# A nanobody against a Polynucleobacter phosphoribosyltransferase family protein

The starting design is a nanobody (VHH) for which modelling finds no confident pose on the target, a phosphoribosyltransferase family protein from Polynucleobacter, possibly a single domain of it. All structures and binding effects here are computed, and only experiments could confirm them.

Target sequence: MEYGSDSLEIQQSTLPKDARVLMIDDVLATGGTLIAADKLIRNAGFTVCGAITLLEIGALNGSAILNQHGILNKSVLIS

Starting design: EVQLVESGGGLVQPGGSLRLSCAASGSISRINVMAWYRQAPGKGRELVAGIILGTIIIYADSVKGRFTISRDNAKNTLYLQMNSLRPEDTAVYYCAFGLRLDLDPDEFDYWGQGTLVTVSS

Backbone model:
Amino acid sequence: MEYGSDSLEIQQSTLPKDARVLMIDDVLATGGTLIAADKLIRNAGFTVCGAITLLEIGALNGSAILNQHGILNKSVLIS
Amino acid sequence: EVQLVESGGGLVQPGGSLRLSCAASGSISRINVMAWYRQAPGKGRELVAGIILGTIIIYADSVKGRFTISRDNAKNTLYLQMNSLRPEDTAVYYCAFGLRLDLDPDEFDYWGQGTLVTVSS
């Protein structure tokens, strides 16, 4: 083992991602927090399947902004 | 500084329910990520669910609709309600708290020792 710590780090970096991740939030405003979370999740090697929110503030255009970032999204209510 | 202790694991029949708890003690700083991971025999740890920045909840696709993550700020406790359990949910479940905004298992600052969940006949 070359050794010890090196071998472990190499093993970590080569593990395939297995999980798809769904994001859930209570309010969709501009989508900025969900965009940041999407990047965080993908940087960790996961695939993001989308975002579900309870309430979308329609005037703030968050759904369109998320679509521009490739984040599938749905809201239960739109105000 | 922070110690995490999981509880609530056990043997349950398929279709059953369990509620896991993760009690945090010690000096708690600003925690940016709270998550549940699980590890089945012969496999790596996989994300189950998480809370990011105290507001965004994430679920692995394999557990969505069946598992619910929540927390109690007053008790510094993270929960995982597991419903409609299946044999493939059998694993050691770990809670993890991270000071950094990162979901890489190697980047979490605190880990519990794990609680075993067995879903069988």

Residues are numbered sequentially along each chain, without an antibody numbering scheme. Every swap is in the binder, and each mutant is built on the best design so far.

## The CDR2 and CDR3 loops

Following I56V in CDR2, the target is predicted to be bound about as well as by the starting design. The mutant does settle into a pose, with V56 against the target's strand residue M23 and helix residues T33, L34 and A37. This largely nonpolar patch suits a small hydrophobic side chain, but the swap brings no advantage alone and is not kept.

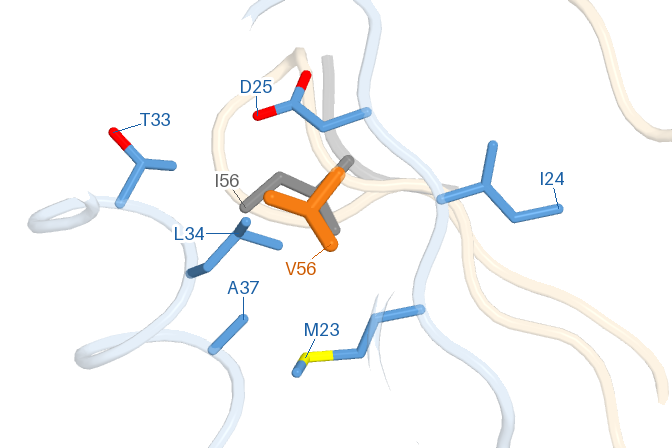
I56V beside target M23, I24, D25, T33, L34 and A37, with the old side chain gray, the new one orange and the target's residues blue. In every panel, a dashed line is a polar contact in that particular model; a bond that most other predictions lack is treated as absent in the text.

There is reason to expect that D102S in CDR3 makes binding neither stronger nor weaker. Serine removes a negative charge while staying small and polar. Neither version has a reliable pose, so there are no contacts to compare, and D102 stays.

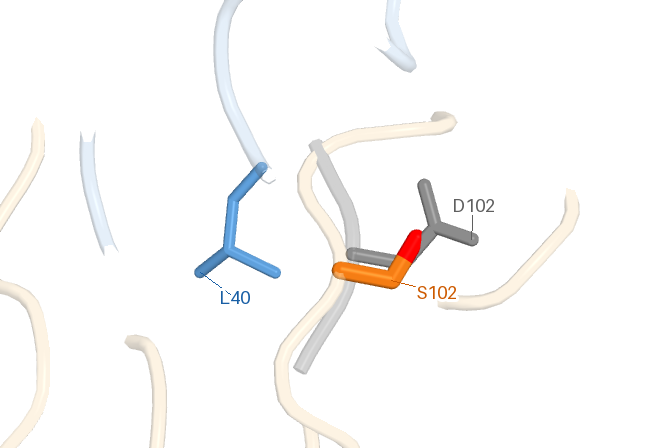
D102S shown with target L40.

Under D104G, also in CDR3, the predicted affinity moves downward. Glycine removes a charge and loosens the backbone, which could make the loop more costly to order. The pose remains uncertain, so this is only a guess, and the swap is dropped.

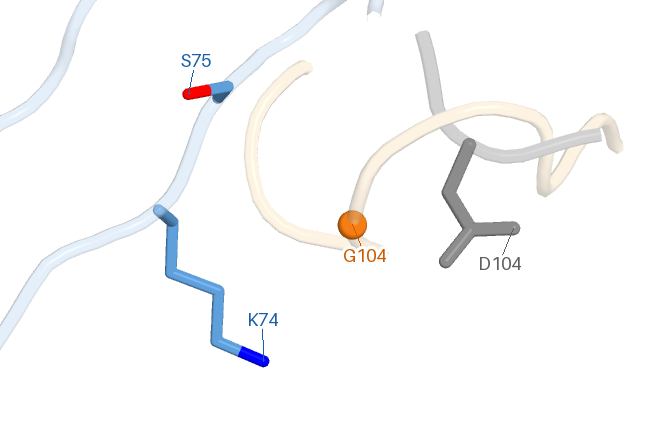
D104G with target K74 and S75, the old binder laid onto the new pose.

Modelling suggests that, upon I56F, the binder loses affinity for the target. Unlike valine at this position, phenylalanine yields no trustworthy pose. The ring may be too bulky for the patch that valine finds, and the starting design remains the reference.

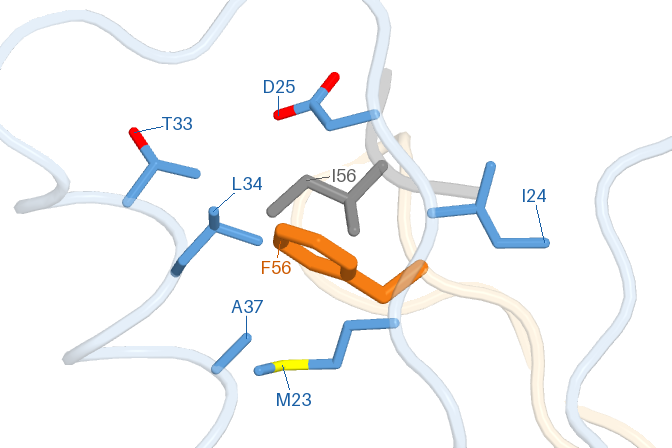
I56F with target M23, I24, D25, T33, L34 and A37.

The way I read the prediction, Y59V in CDR2 together with L101W and D102V in CDR3 is a loss for binding. The mutant trades a ring for a small side chain in one loop and makes the other bulkier and greasier. It has no dependable pose to explain the result, no single swap can be blamed, and none is kept.

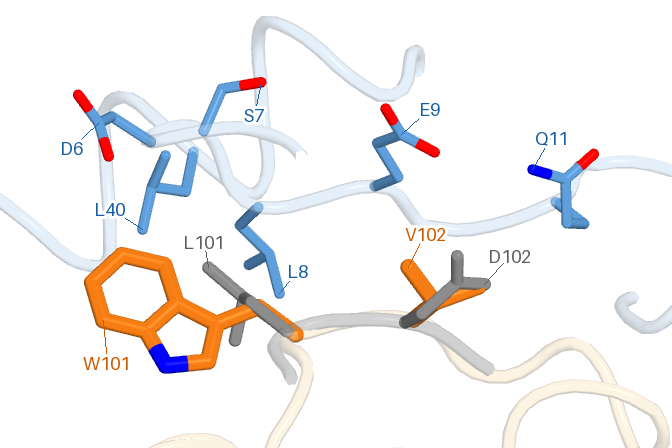
L101W and D102V with target D6, S7, L8, E9, Q11 and L40, the old binder laid onto the new pose.

Following I56V, I57L and Y59I, all in CDR2, the target is predicted to be bound better than by the starting design. A defined pose appears. Binder L57 forms a backbone-to-backbone hydrogen bond with target I24, binder I59 does the same with target L22, and each side chain rests on its partner. V56 lies against the target's M23, L34 and A37.

This alternating pattern is typical of two strands pairing side by side, with hydrophobic side chains sheltering the hydrogen bonds. I56V was neutral alone, so the other swaps probably contribute, though this mutant cannot divide the credit. All three are carried forward.

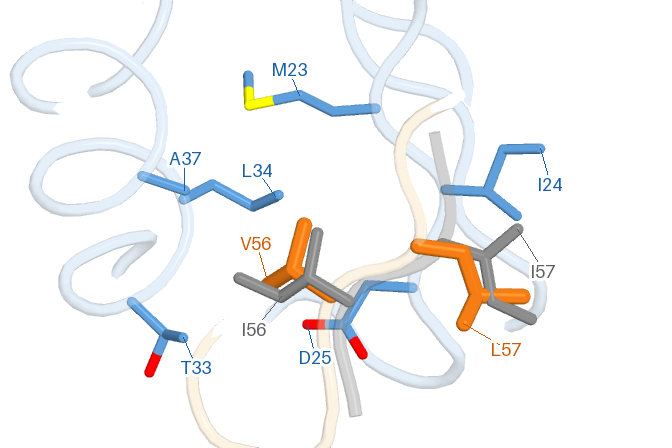
I56V and I57L with target M23, I24, D25, T33, L34 and A37.

## Around the target's helix and strand

There is reason to expect that L101F makes binding much weaker. In the best design so far, CDR3 residue L101 leans on L40 of the target helix. With phenylalanine, the whole binder loses its well-defined placement. A rigid ring probably cannot fit where the leucine does, and the swap is discarded.

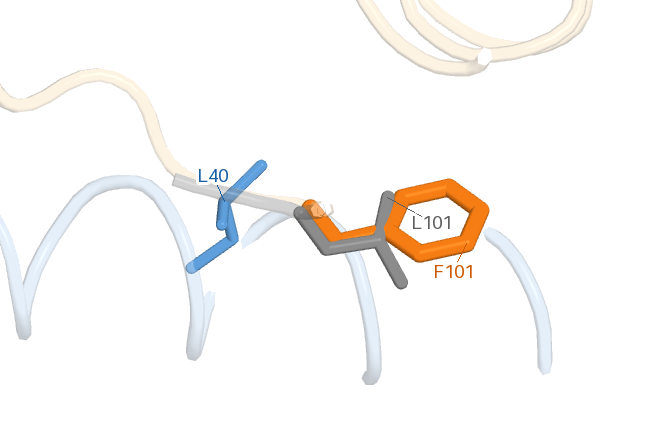
L101F with target L40, the mutant laid onto the earlier design's pose.

Under T55H in CDR2, the computed affinity moves upward. T55 only grazes the target's I24, D25 and T33, whereas H55 donates a hydrogen bond to D25 and rests on T33. Histidine reaches farther than threonine, and its ring NH suits the carboxylate on this otherwise greasy strand. That bond plausibly outweighs the packing that binder V56 loses on target M23 and A37. H55 joins the best design so far.

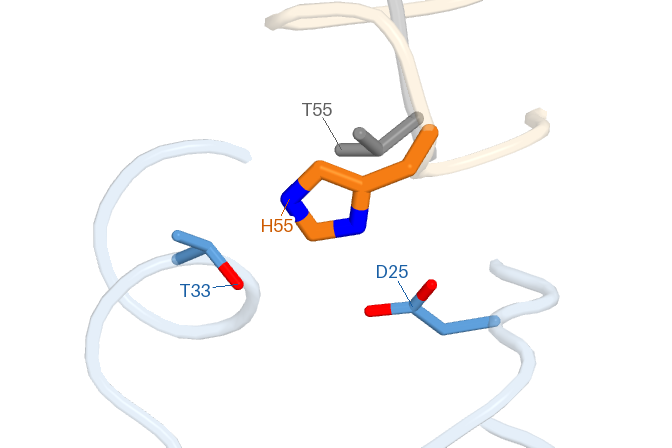
T55H with target D25 and T33.

Modelling suggests that, upon I59L, the binder retains its affinity. L59 keeps the backbone hydrogen bond to target L22 but gives up the isoleucine's packing on that residue. The backbone pairing seems to matter more here than the exact side-chain fit. I59 stays.

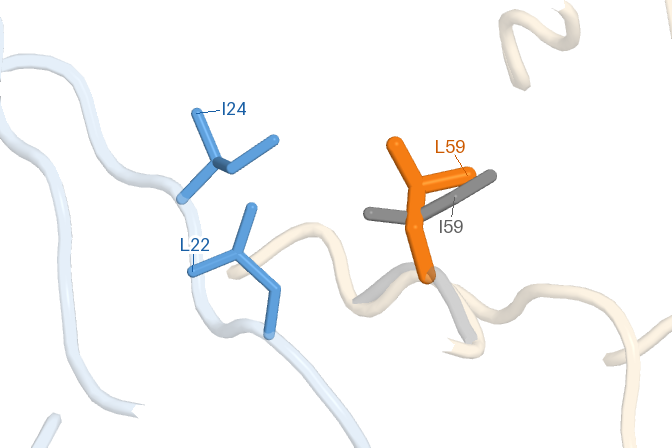
I59L with target L22 and I24, the old binder laid onto the new pose.

As I read the model, D104E is a non-event for binding. Binder D104 scarcely reaches A44 on the target helix, while the longer glutamate lies against it. The charge is unchanged, and touching an alanine apparently adds little, so the swap is not adopted.

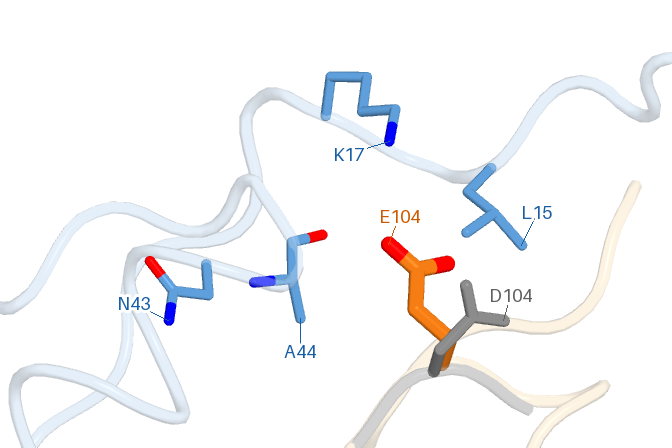
D104E with target L15, K17, N43 and A44.

Following I59Y, which restores the starting residue, the target should be bound about as well as by the best design so far. The backbone bond to target L22 survives. The side chain now packs on target I24 instead of L22, and binder K64 takes up contact with L22. Position 59 thus appears to accept quite different shapes, and I59 is left in place.

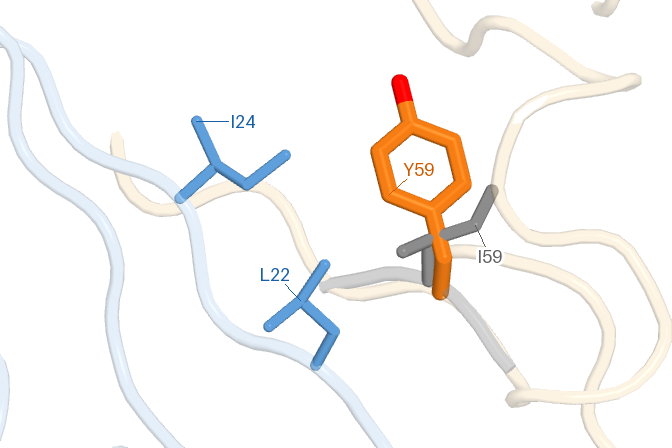
I59Y with target L22 and I24.

There is reason to expect that H55T, I59Y and the CDR3 swap E107L together make binding weaker. The mutant has no secure pose, so neither the bond from H55 to target D25 nor the pairing at target L22 can be traced. I59Y was neutral alone, and E107 had no lasting target contact. Losing the histidine is therefore a likely cause, although E107L is untested by itself. The set is dropped.

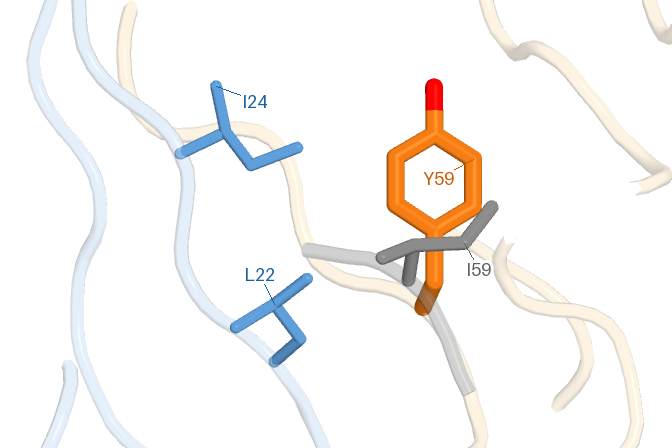
I59Y with target L22 and I24.

Under L53I in CDR2, the predicted affinity moves sharply upward. L53 only brushes target T33, whereas I53 sits on A36 and A37. Alanines leave a shallow nonpolar patch on a helix, and isoleucine, which branches close to the backbone, may cover it more snugly.

Some packing disappears elsewhere: binder H55 on target T33, V56 on L34 and I58 on M23. The contacts therefore explain the size of the gain only in part. I53 is carried forward.

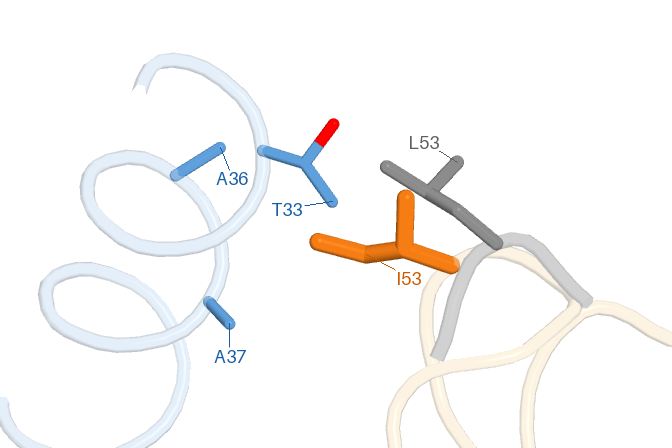
L53I with target T33, A36 and A37.

Modelling suggests that, upon L101Q, the binder gains affinity. Glutamine packs on target L40 as leucine did, and binder I58 regains its contact with target M23. Its flexible methylene groups may cover L40 while the amide faces water. This would also fit the poor prediction for the rigid phenylalanine, though no new hydrogen bond to the target accounts for the gain. Q101 is kept.

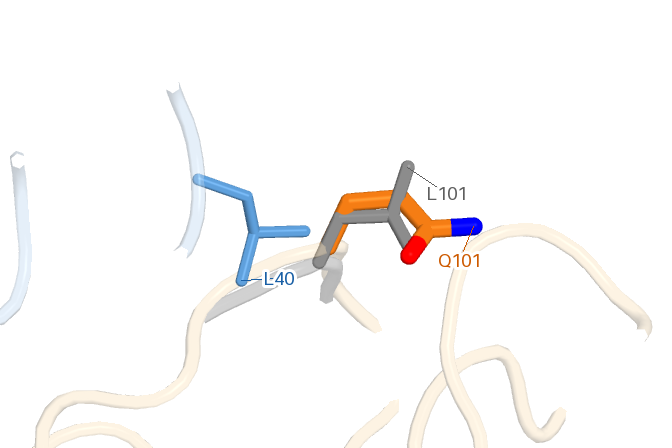
L101Q with target L40.

## CDR2 along the strand edge

The way I see the prediction, L57V is a loss for binding. V57 keeps both the backbone bond and the packing with target I24, but neighbouring binder I58 comes off target M23. The shorter side chain, branched at its beta carbon, may seat the paired strand slightly differently. L57 stays.

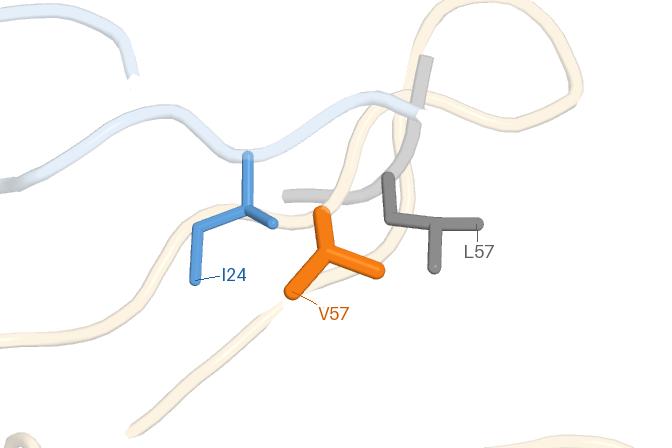
L57V with target I24.

Following I53L, V56I and I59Y, three returns to starting residues, the target is expected to be bound worse than by the best design so far. L53 covers the same target residues as I53 (T33, A36 and A37) and adds L40, while binder I52 loses its hold on L40. I56 presses on target D25, T33, L34 and A37, which V56 touches only lightly by now. Y59 keeps the backbone bond and again shifts to target I24, leaving L22 to binder K64.

Broader contact is evidently no guarantee of a better fit. The earlier single swaps make I53L a suspect, but V56I may share the blame, and none of the three is kept.

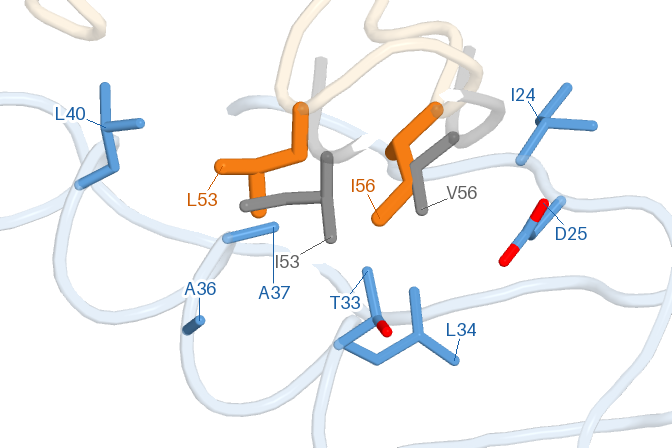
V56I and I53L with target I24, D25, T33, L34, A36, A37 and L40.

There is reason to expect that H55L, L57V and I59K together make binding far weaker. L55 rests on target T33 but cannot hydrogen bond to D25. Both backbone bonds persist, yet V57 no longer packs on target I24, and K59 moves there from L22.

The pose shifts, with binder I52 leaving target A37 and I41, and binder I53 leaving A37 as V56 picks it up. Losing the polar bond and loosening the grip on the helix probably both count, but the swaps cannot be separated. The mutant is discarded.

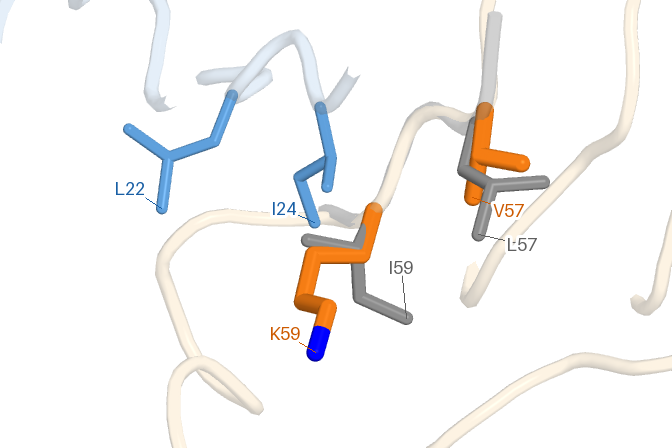
I59K and L57V with target L22 and I24.

Under L57I, the computed affinity moves downward. Isoleucine keeps the backbone bond and packing with target I24, but binder I52 loses target L40 and binder I58 loses target M23. Isoleucine and leucine are the same size, which points to shape: branching beside the backbone may disturb the neighbours. Leucine is retained.

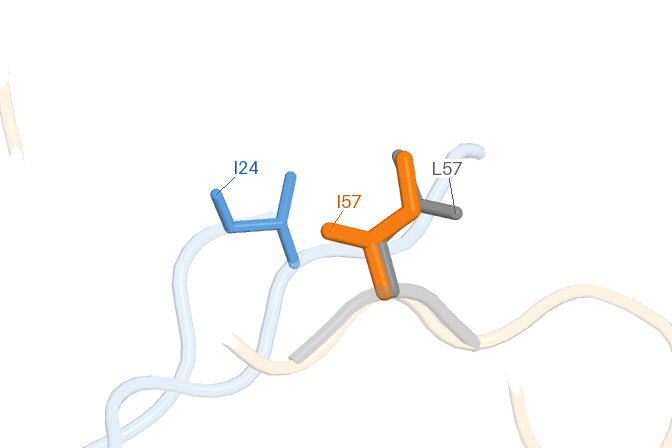
L57I with target I24.

Modelling suggests that, upon L57T, the binder loses affinity. T57 keeps the backbone pairing and adds a hydrogen bond to the backbone of target I24, but it no longer packs on that residue. The extra bond apparently fails to repay the lost hydrophobic contact. Like valine and isoleucine, threonine is beta-branched, and it too is set aside.

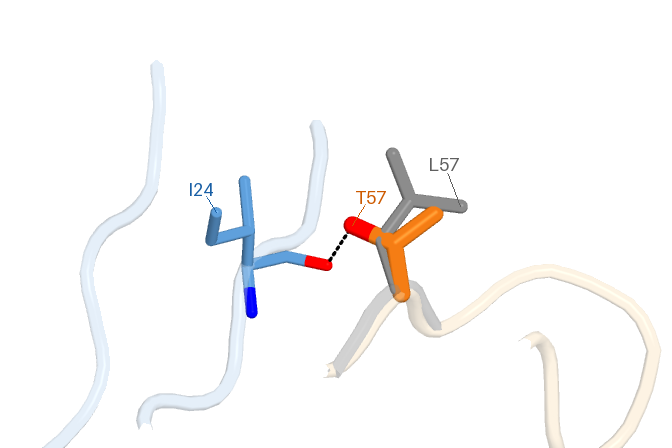
L57T with target I24.

## The whole interface

The best design overall carries L53I, T55H, I56V, I57L, Y59I and L101Q. It has a confidently modelled interface and is predicted to bind far better than the starting design.

Final design: EVQLVESGGGLVQPGGSLRLSCAASGSISRINVMAWYRQAPGKGRELVAGIIIGHVLIIADSVKGRFTISRDNAKNTLYLQMNSLRPEDTAVYYCAFGLRQDLDPDEFDYWGQGTLVTVSS

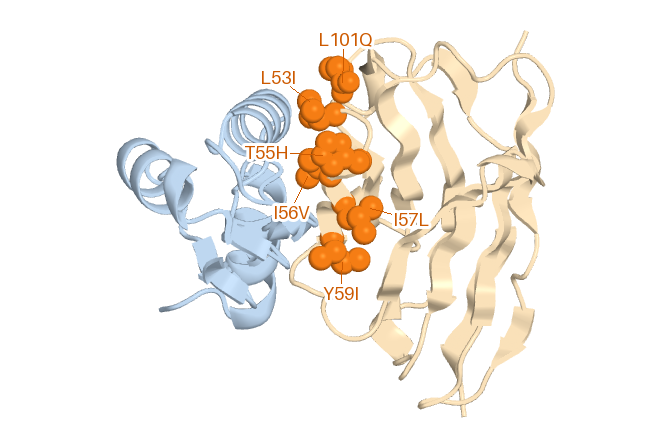
The final complex, with the target pale blue, the binder pale orange and the side chains that differ from the start as orange spheres.

The predictions favor a binder that pairs with the target's strand and covers the adjacent helix. Binder L57 and I59 make backbone bonds to target I24 and L22, with I58 packing on V21 and M23 between them. Framework D61 extends the pairing to target R20, forms a salt bridge with it and touches C49. On the helix, binder I52 covers A37, L40 and I41, I53 covers T33, A36 and A37, Q101 meets L40, and L103 meets L40 and I41. Framework L47 rests on target F46. Positions 47, 52, 58, 61 and 103 were never varied, so their preferences are unknown.

Among the side chains tried, the predictions favor isoleucine at 53, histidine at 55 as a hydrogen-bond donor to target D25, leucine at 57 and a flexible glutamine at 101. Valine serves at 56, while 59 accepts isoleucine, leucine or tyrosine with the backbone pairing intact. They argue against phenylalanine at 56 or 101, beta-branched residues at 57 and giving up the bond to D25. Glycine at 104 is also disfavored, though it was tried only before there was a reliable pose.